Researcher: A glutamate sits in a loop beside a hydrophobic helical patch on Ribonuclease VapC from Magnetospirillum, and a 68-residue minibinder lays its strands across both.

The target is: MSGLVIDASVAIKWVIEESGSAAAIQLVGSAPLMAPDLIGAELTNVLWRHVAANRLGESAAQAAWQGCRAMLDRVYAHDELSGPALRMACALGHPAYDCFYLALAEQLDCPMVTADRRFHDRVADSEWRHRVTAL

The starting binder is: MSEIKSFDVTLADREFTLTFSDDDDAVSITLSPNEWILAIAQRDDDGKPKLFIVYMLDGKAGIKTIDL

In silico complex, binder last:
Amino acid sequence: MSGLVIDASVAIKWVIEESGSAAAIQLVGSAPLMAPDLIGAELTNVLWRHVAANRLGESAAQAAWQGCRAMLDRVYAHDELSGPALRMACALGHPAYDCFYLALAEQLDCPMVTADRRFHDRVADSEWRHRVTAL
Amino acid sequence: MSEIKSFDVTLADREFTLTFSDDDDAVSITLSPNEWILAIAQRDDDGKPKLFIVYMLDGKAGIKTIDL
Repeated sequence: MSGLVIDASVAIKWVIEESGSAAAIQLVGSAPLMAPDLIGAELTNVLWRHVAANRLGESAAQAAWQGCRAMLDRVYAHDELSGPALRMACALGHPAYDCFYLALAEQLDCPMVTADRRFHDRVADSEWRHRVTAL
Repeated sequence: MSEIKSFDVTLADREFTLTFSDDDDAVSITLSPNEWILAIAQRDDDGKPKLFIVYMLDGKAGIKTIDL
């Protein structure tokens, strides 16, 4: 299967204007976009922070969430990724939530794109360096 | 969008036309089935309102920001 795994750091740029939004939107329609289902929880938390900071109304946040979900072509259950994600997190010395995306990319034999520079740099210095591309 | 006086949606031949108008001018956008527009009102760090528009038109994805 050919495609890209997308994390929340990229998807949020589709609906909140910030640095990298132009690059992020060019991914939509360019290849199949996939993510583990936990992306929904991550997007919820990020959007809530924008509401709490008075940058976004609640109705707009709900629409933004639905917009992000609609731009993803396929979402995968995260529970089968937990074992590989934990192994990657331990090997990388990095929090496990990001490693679910890497685990999915490994499972699907495709790259992932992230806007999280710290995560990117950690993976780029590892045995999985071929899997990660910076936005 | 304090300056728009009317907003109309027309469905014809599996296309949706969105018309935005005031007293003297109208702008229409017709969307084919694979086209879409998402507009999200938000505020910058200074609290100034803007409209962030994300779209798929004519096979190309894009963004536009309108200061309000």

How do they meet?

Modeller: That glutamate, target E17, contacts binder Q42, K50, F52 and T65. Every structure and outcome here reflects a computed view of the interface, not a laboratory measurement.

Researcher: My substitutions are always in the binder, and the partners I name belong to the target. Take R43K/V54A/A61G/I63V. R43 contacts R55, V54 meets I25 and M71, A61 meets I25 and Q26, and I63 covers S21, A22 and I25. What happens?

Modeller: Predicted binding is much stronger, making this candidate the incumbent, the base for further substitutions. Binder K43 and V63 keep their partners, G61 keeps the backbone hydrogen bond to target Q26, and A54 only grazes the target. Binder D25 gains target A60, and F52 gains target S21. Less bulk at 54 may let the sheet settle, though no substitution is isolated.

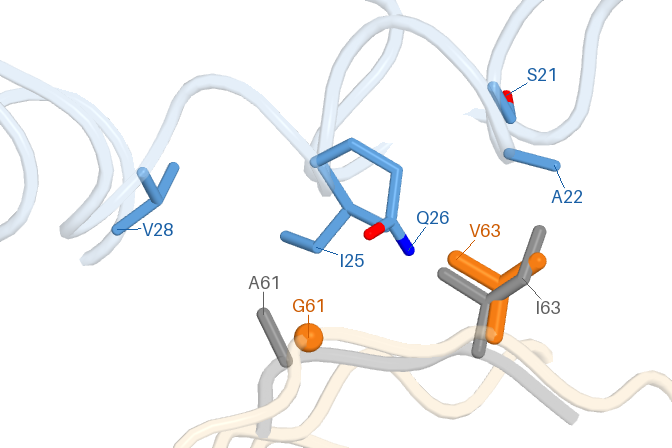
I63V/A61G, with old side chains gray, new ones orange, and target S21, A22, I25 and Q26 blue. The close-ups each come from a single predicted structure, whose polar contacts are dashed; only those that persist from model to model count as bonds in the text.

Researcher: And L38K/A41F/K43T/K50M? L38 grazes V15 and M71, A41 grazes L56, K43 contacts R55, and K50 forms a salt bridge with E17.

Modeller: It is predicted to destabilize the complex severely. No reliable pose emerges, perhaps because K38 brings charge to a nonpolar patch.

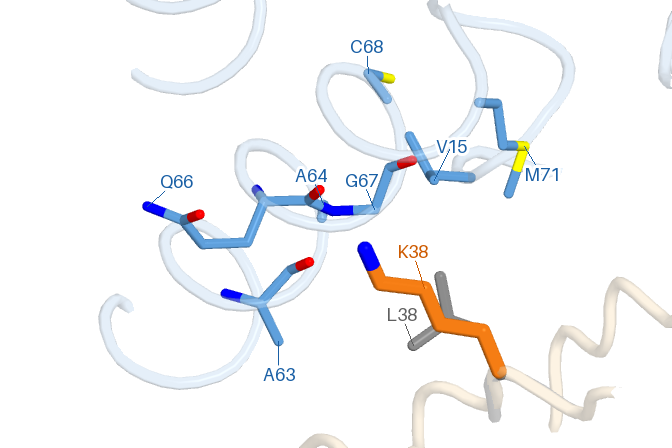
L38K overlaid on the earlier pose, near target V15, A63, G67 and M71.

Researcher: What about I4T/A54S/G61A/G62D? I4 has no steady partner, A54 skims W14 and I25, G61 bonds to Q26, and G62 skims I25 and Q26.

Modeller: This is expected to be a stronger binder and becomes the incumbent. S54 hydrogen-bonds to the backbone of target W14, the restored A61 rests against target I25 and V28, and binder Q42 gains target I16. A small hydroxyl and a methyl plausibly add contact without crowding.

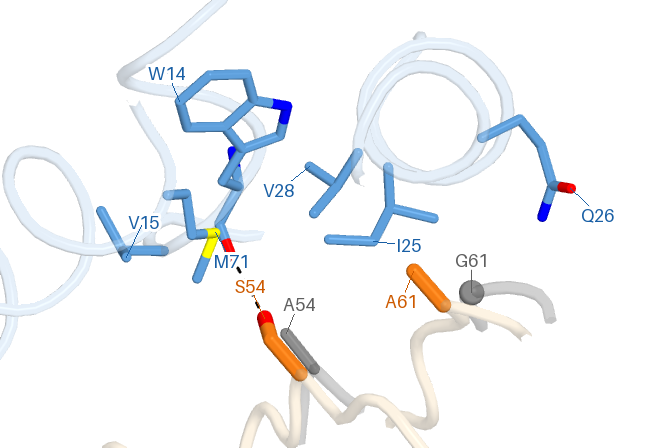
G61A/A54S with target W14, I25, Q26 and V28.

Researcher: Q42M/D44E/F52W/M56A? Q42 hydrogen-bonds to the V15 and E17 backbone, D44 brushes R55, F52 covers V15, I16, E17 and S21, and M56 meets V28.

Modeller: Predicted binding is far weaker. M42 loses steady contact, W52 misses target S21, and A56 shifts to target M71. Methionine cannot reproduce the amide's hydrogen bonds, which probably contributes.

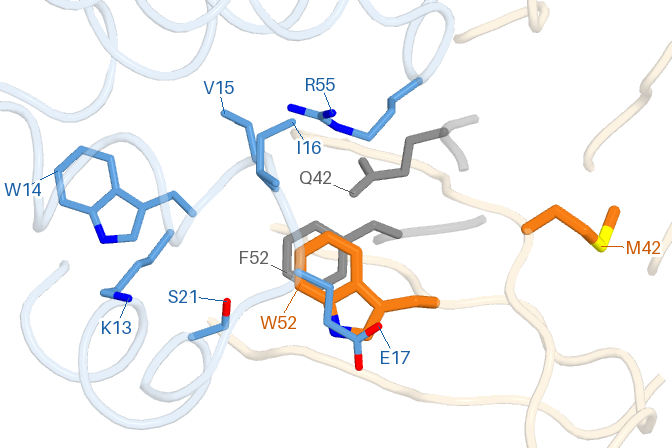
F52W/Q42M with target V15, I16, E17 and S21.

Researcher: How does A41G/D44I/F52M/S54P fare? A41 and D44 touch lightly, F52 covers V15 through E17, and S54 bonds to W14.

Modeller: It is predicted to weaken binding greatly. M52 still covers that stretch, but P54 loses the hydrogen bond and binder W36 leaves target M71. Proline and glycine both tend to unsettle strands, a possible cause.

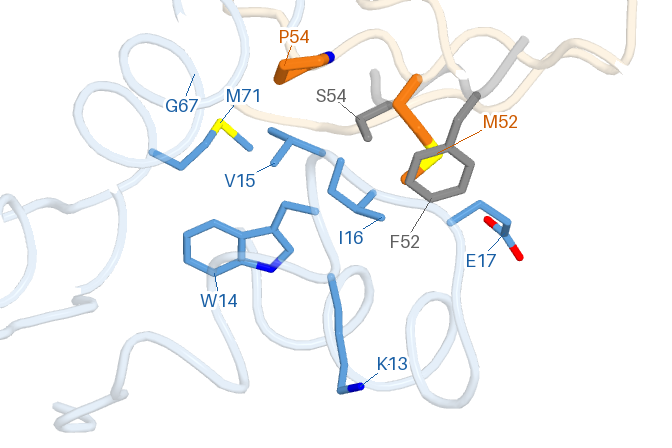
F52M/S54P with target W14, V15, E17 and M71.

Researcher: Consider S6D/D23E/D25N/D45E. S6 has no steady partner, D23 brushes S59, D25 hydrogen-bonds to S59 and A60, and D45 brushes R55.

Modeller: This candidate is expected to be a much weaker binder. Neither E23 nor N25 holds the target, and binder I40 trades target V15 for A63. Losing the loop's attachment may explain it, conservative as the substitutions look.

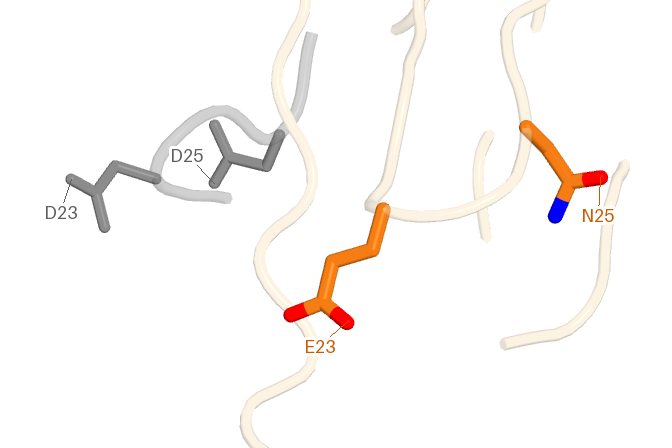
D25N/D23E, with the old binder overlaid on the new pose and no target residue near enough to draw.

Researcher: And A26N/I40L/S54W/T65E? A26 skims A60 and A63, I40 sits against V15 and A64, S54 bonds to W14, and T65 grazes E17.

Modeller: Predicted binding is much weaker, with no dependable placement. Tryptophan probably overfills the space at 54, and E65 may repel target E17.

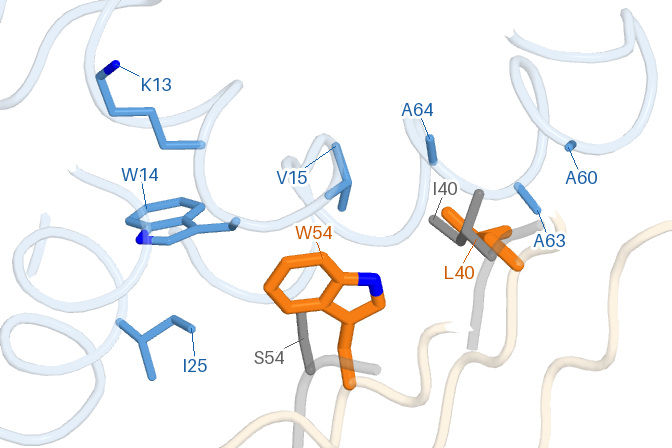
S54W/I40L with target W14, V15, I25 and A64.

Researcher: I40Q/K43E/F52I/K60Q? I40 and F52 share V15, K43 contacts R55, and K60 brushes Q26.

Modeller: The set is predicted to destabilize the complex greatly, and the pose is uncertain. A polar residue at 40 and a branched one at 52 might cover target V15 poorly.

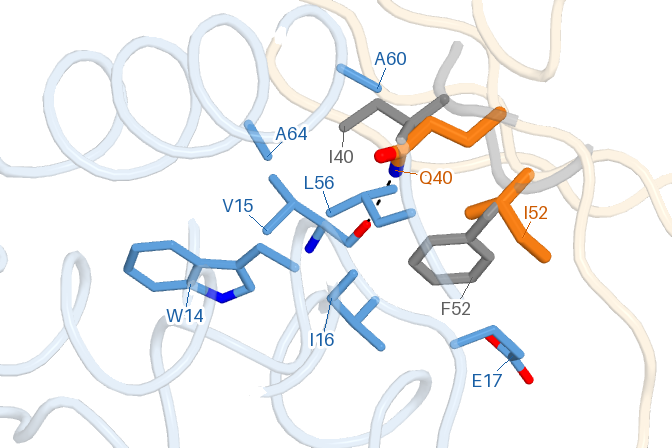
I40Q/F52I with target V15, I16, E17 and A64.

Researcher: What of K43E/F52I/M56L/V63E? K43 contacts R55, F52 covers V15 through E17, M56 meets V28, and V63 meets A22 and I25.

Modeller: It is predicted to weaken binding sharply. E43 keeps the backbone bond to target R55, but I52 retains only target E17, L56 disengages, and E63 moves to target S21. Binder A61 also loses its hydrogen bond. Reduced hydrophobic coverage is a likely reason.

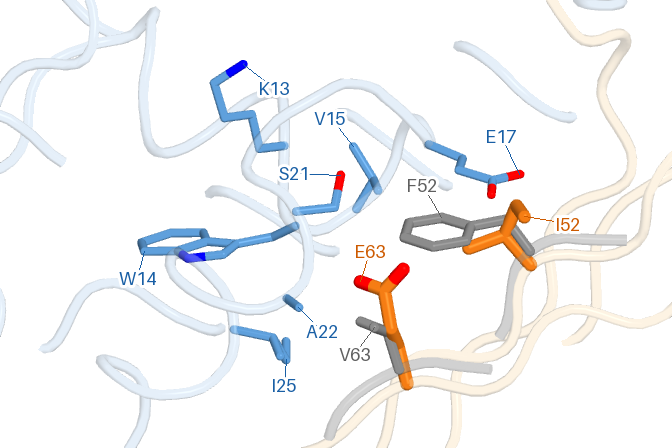
F52I/V63E with target V15, E17, S21, A22 and I25.

Researcher: Take I40V/A41P/F52M/V63A. I40 meets V15 and A64, A41 grazes L56 and A60, F52 covers V15 through E17, and V63 meets A22 and I25.

Modeller: Predicted binding is weaker. V40 makes only glancing contact, binder A63 keeps just target I25, and binder D25 loses target A60, while M52 remains engaged. The shortened side chains at 40 and 63 may not reach far enough.

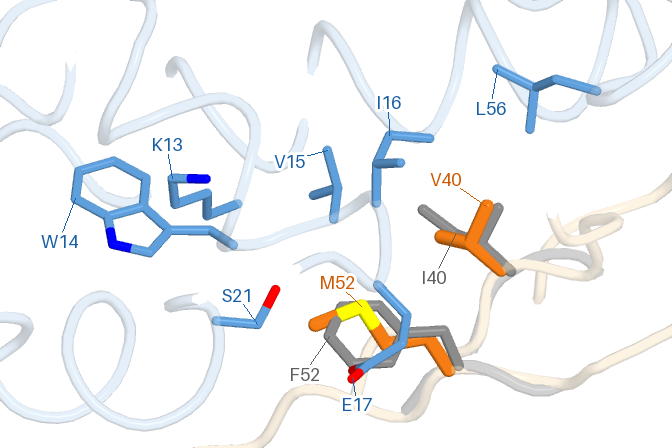
F52M/I40V with target W14, V15, I16, E17 and L56.

Researcher: L38E/F52I/M56F/A61S? L38 skims V15 and M71, F52 covers V15 through E17, and M56 and A61 share V28.

Modeller: This is expected to be a far weaker binder. Without a trustworthy pose the cause is unclear, but charge at 38 and isoleucine at 52 are again suspects.

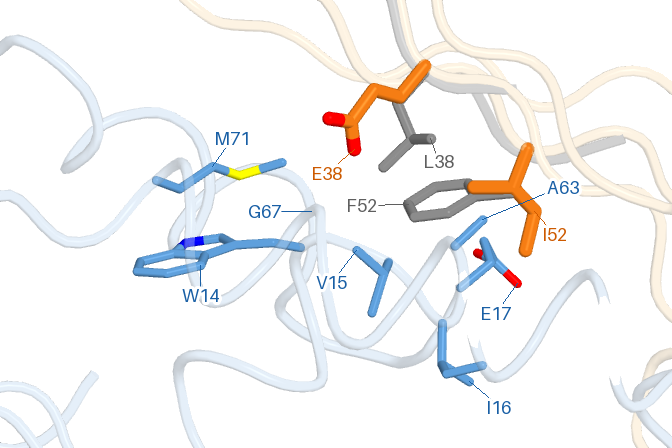
F52I/L38E overlaid on the earlier pose, near target V15, E17, A63 and M71.

Researcher: How about L38F/Q42F/D45S/A61V? L38 and D45 touch lightly, Q42 bonds to V15 and E17, and A61 contacts I25, Q26 and V28.

Modeller: It is predicted to destabilize the complex. F38 settles against target V15, A63 and A64, but F42 meets target E17 without hydrogen bonds, and binder D25 loses bonds too. Added nonpolar contact apparently does not repay those losses.

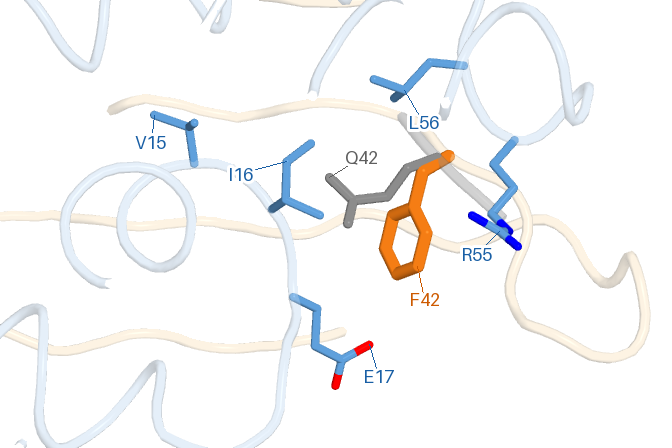
Q42F with target V15, I16 and E17.

Researcher: And K5V/D25Q/A41I/K50I? K5 has no steady partner, D25 holds S59 and A60, A41 grazes L56 and A60, and K50 pairs with E17.

Modeller: Predicted binding is essentially unchanged, so the incumbent stays. Q25 hydrogen-bonds to target G57 and S59, and I50 leans on target E17. This suggests that the loop can attach in another way and the salt bridge is dispensable.

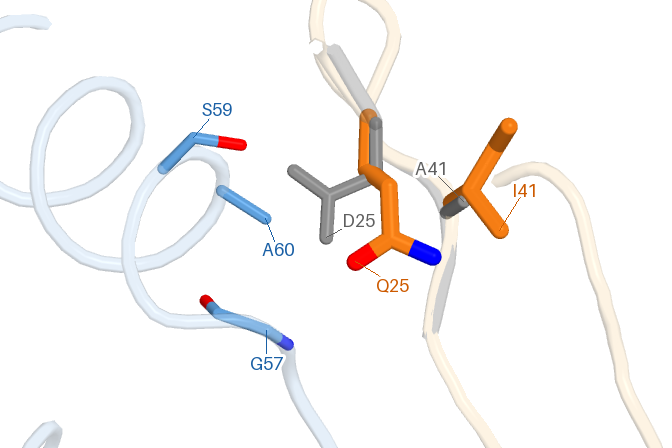
D25Q/A41I with target G57, S59 and A60.

Researcher: W36L/I40W/F52K/M56F? W36 rests on M71, I40 and F52 share V15, and M56 meets V28.

Modeller: These are predicted to weaken binding drastically, leaving no credible pose. Several hydrophobic contacts change together, and crowding at 40 or charge at 52 could be responsible.

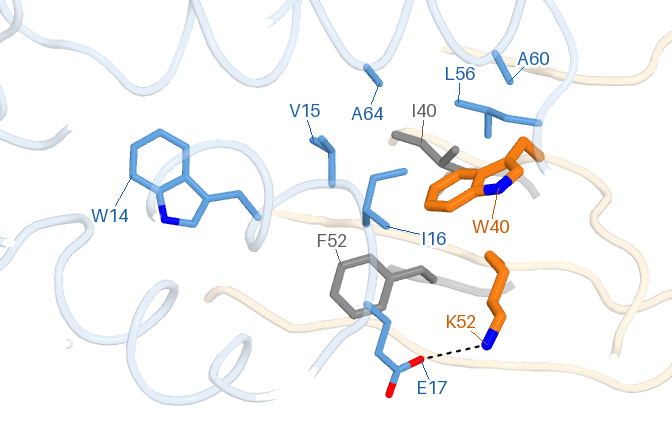
I40W/F52K with target V15, I16, E17 and A64.

Researcher: Consider A26I/I40Y/D45S/F52A. A26 skims A60, D45 brushes R55, and I40 and F52 both lie against V15.

Modeller: Predicted binding is far weaker, and the placement is unresolved. Alanine probably leaves target V15 and I16 uncovered, while tyrosine may be too large for position 40.

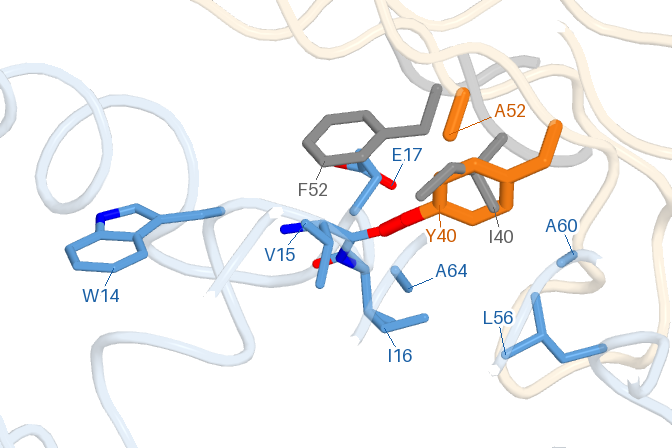
I40Y/F52A with target V15, I16, E17 and A64.

Researcher: What about D25F/I37V/K50F/M56R? D25 holds S59 and A60, I37 has no steady partner, K50 pairs with E17, and M56 meets V28.

Modeller: The candidate is predicted to destabilize the complex badly. Its contacts cannot be assigned reliably, but F25 has no side-chain hydrogen bonds to offer, and R56 may suit target V28 poorly.

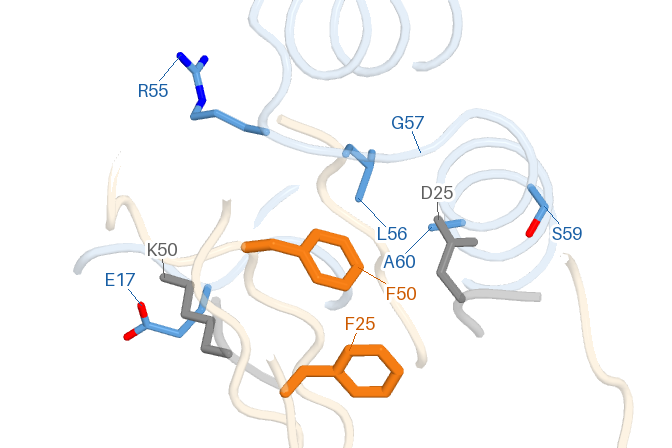
D25F/K50F overlaid on the earlier pose, near target E17, S59 and A60.

Researcher: And K43R/F52M/K60R/V63I? K43 contacts R55, F52 covers V15 through E17 plus S21, K60 brushes Q26, and V63 meets A22 and I25.

Modeller: It is expected to be a comparable binder, and the incumbent remains. R43 keeps target R55, M52 covers target V15 through E17, and I63 meets target S21 and I25. Flexible, nonpolar methionine seems able to stand in for the ring.

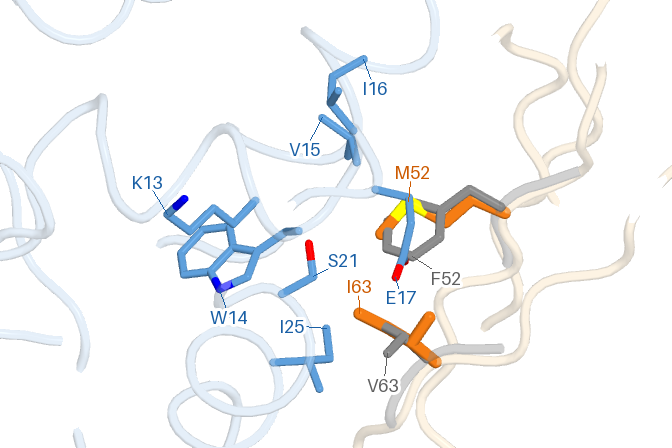
F52M/V63I with target V15, I16, E17, S21 and I25.

Researcher: Which design is best overall?

Modeller: The third candidate, which differs from the start by I4T/R43K/V54S/G62D/I63V and is expected to be a much stronger binder.

Its sequence is: MSETKSFDVTLADREFTLTFSDDDDAVSITLSPNEWILAIAQKDDDGKPKLFISYMLDGKADVKTIDL

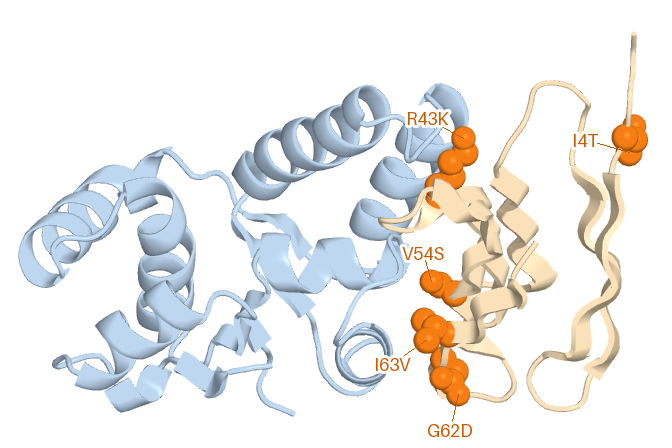
The whole final complex, with the target pale blue, the binder pale orange and side chains that differ from the start as orange spheres.

Researcher: What does this target want from a binder?

Modeller: The predictions favor a closely fitted hydrophobic sheet edged with hydrogen bonds, though the substitutions come in groups, so each preference is an inference. They favor binder isoleucine at 40 against target V15 and A64, phenylalanine or methionine at 52 over target V15 through E17, and valine or isoleucine at 63 against target I25. Binder W36, M56 and A61 extend that surface to target M71 and V28.

For polar contacts, they favor a small serine at 54 and glutamine at 42 bonding to the target backbone, aspartate or glutamine at 25 holding the region around target S59, and lysine or arginine at 43 lying along target R55. They disfavor charge at binder positions 38, 52, 56 and 63, large aromatics at 40 or 54, isoleucine or alanine at 52, proline in the strands, and trading the hydrogen bonds at 25 or 42 for nonpolar bulk.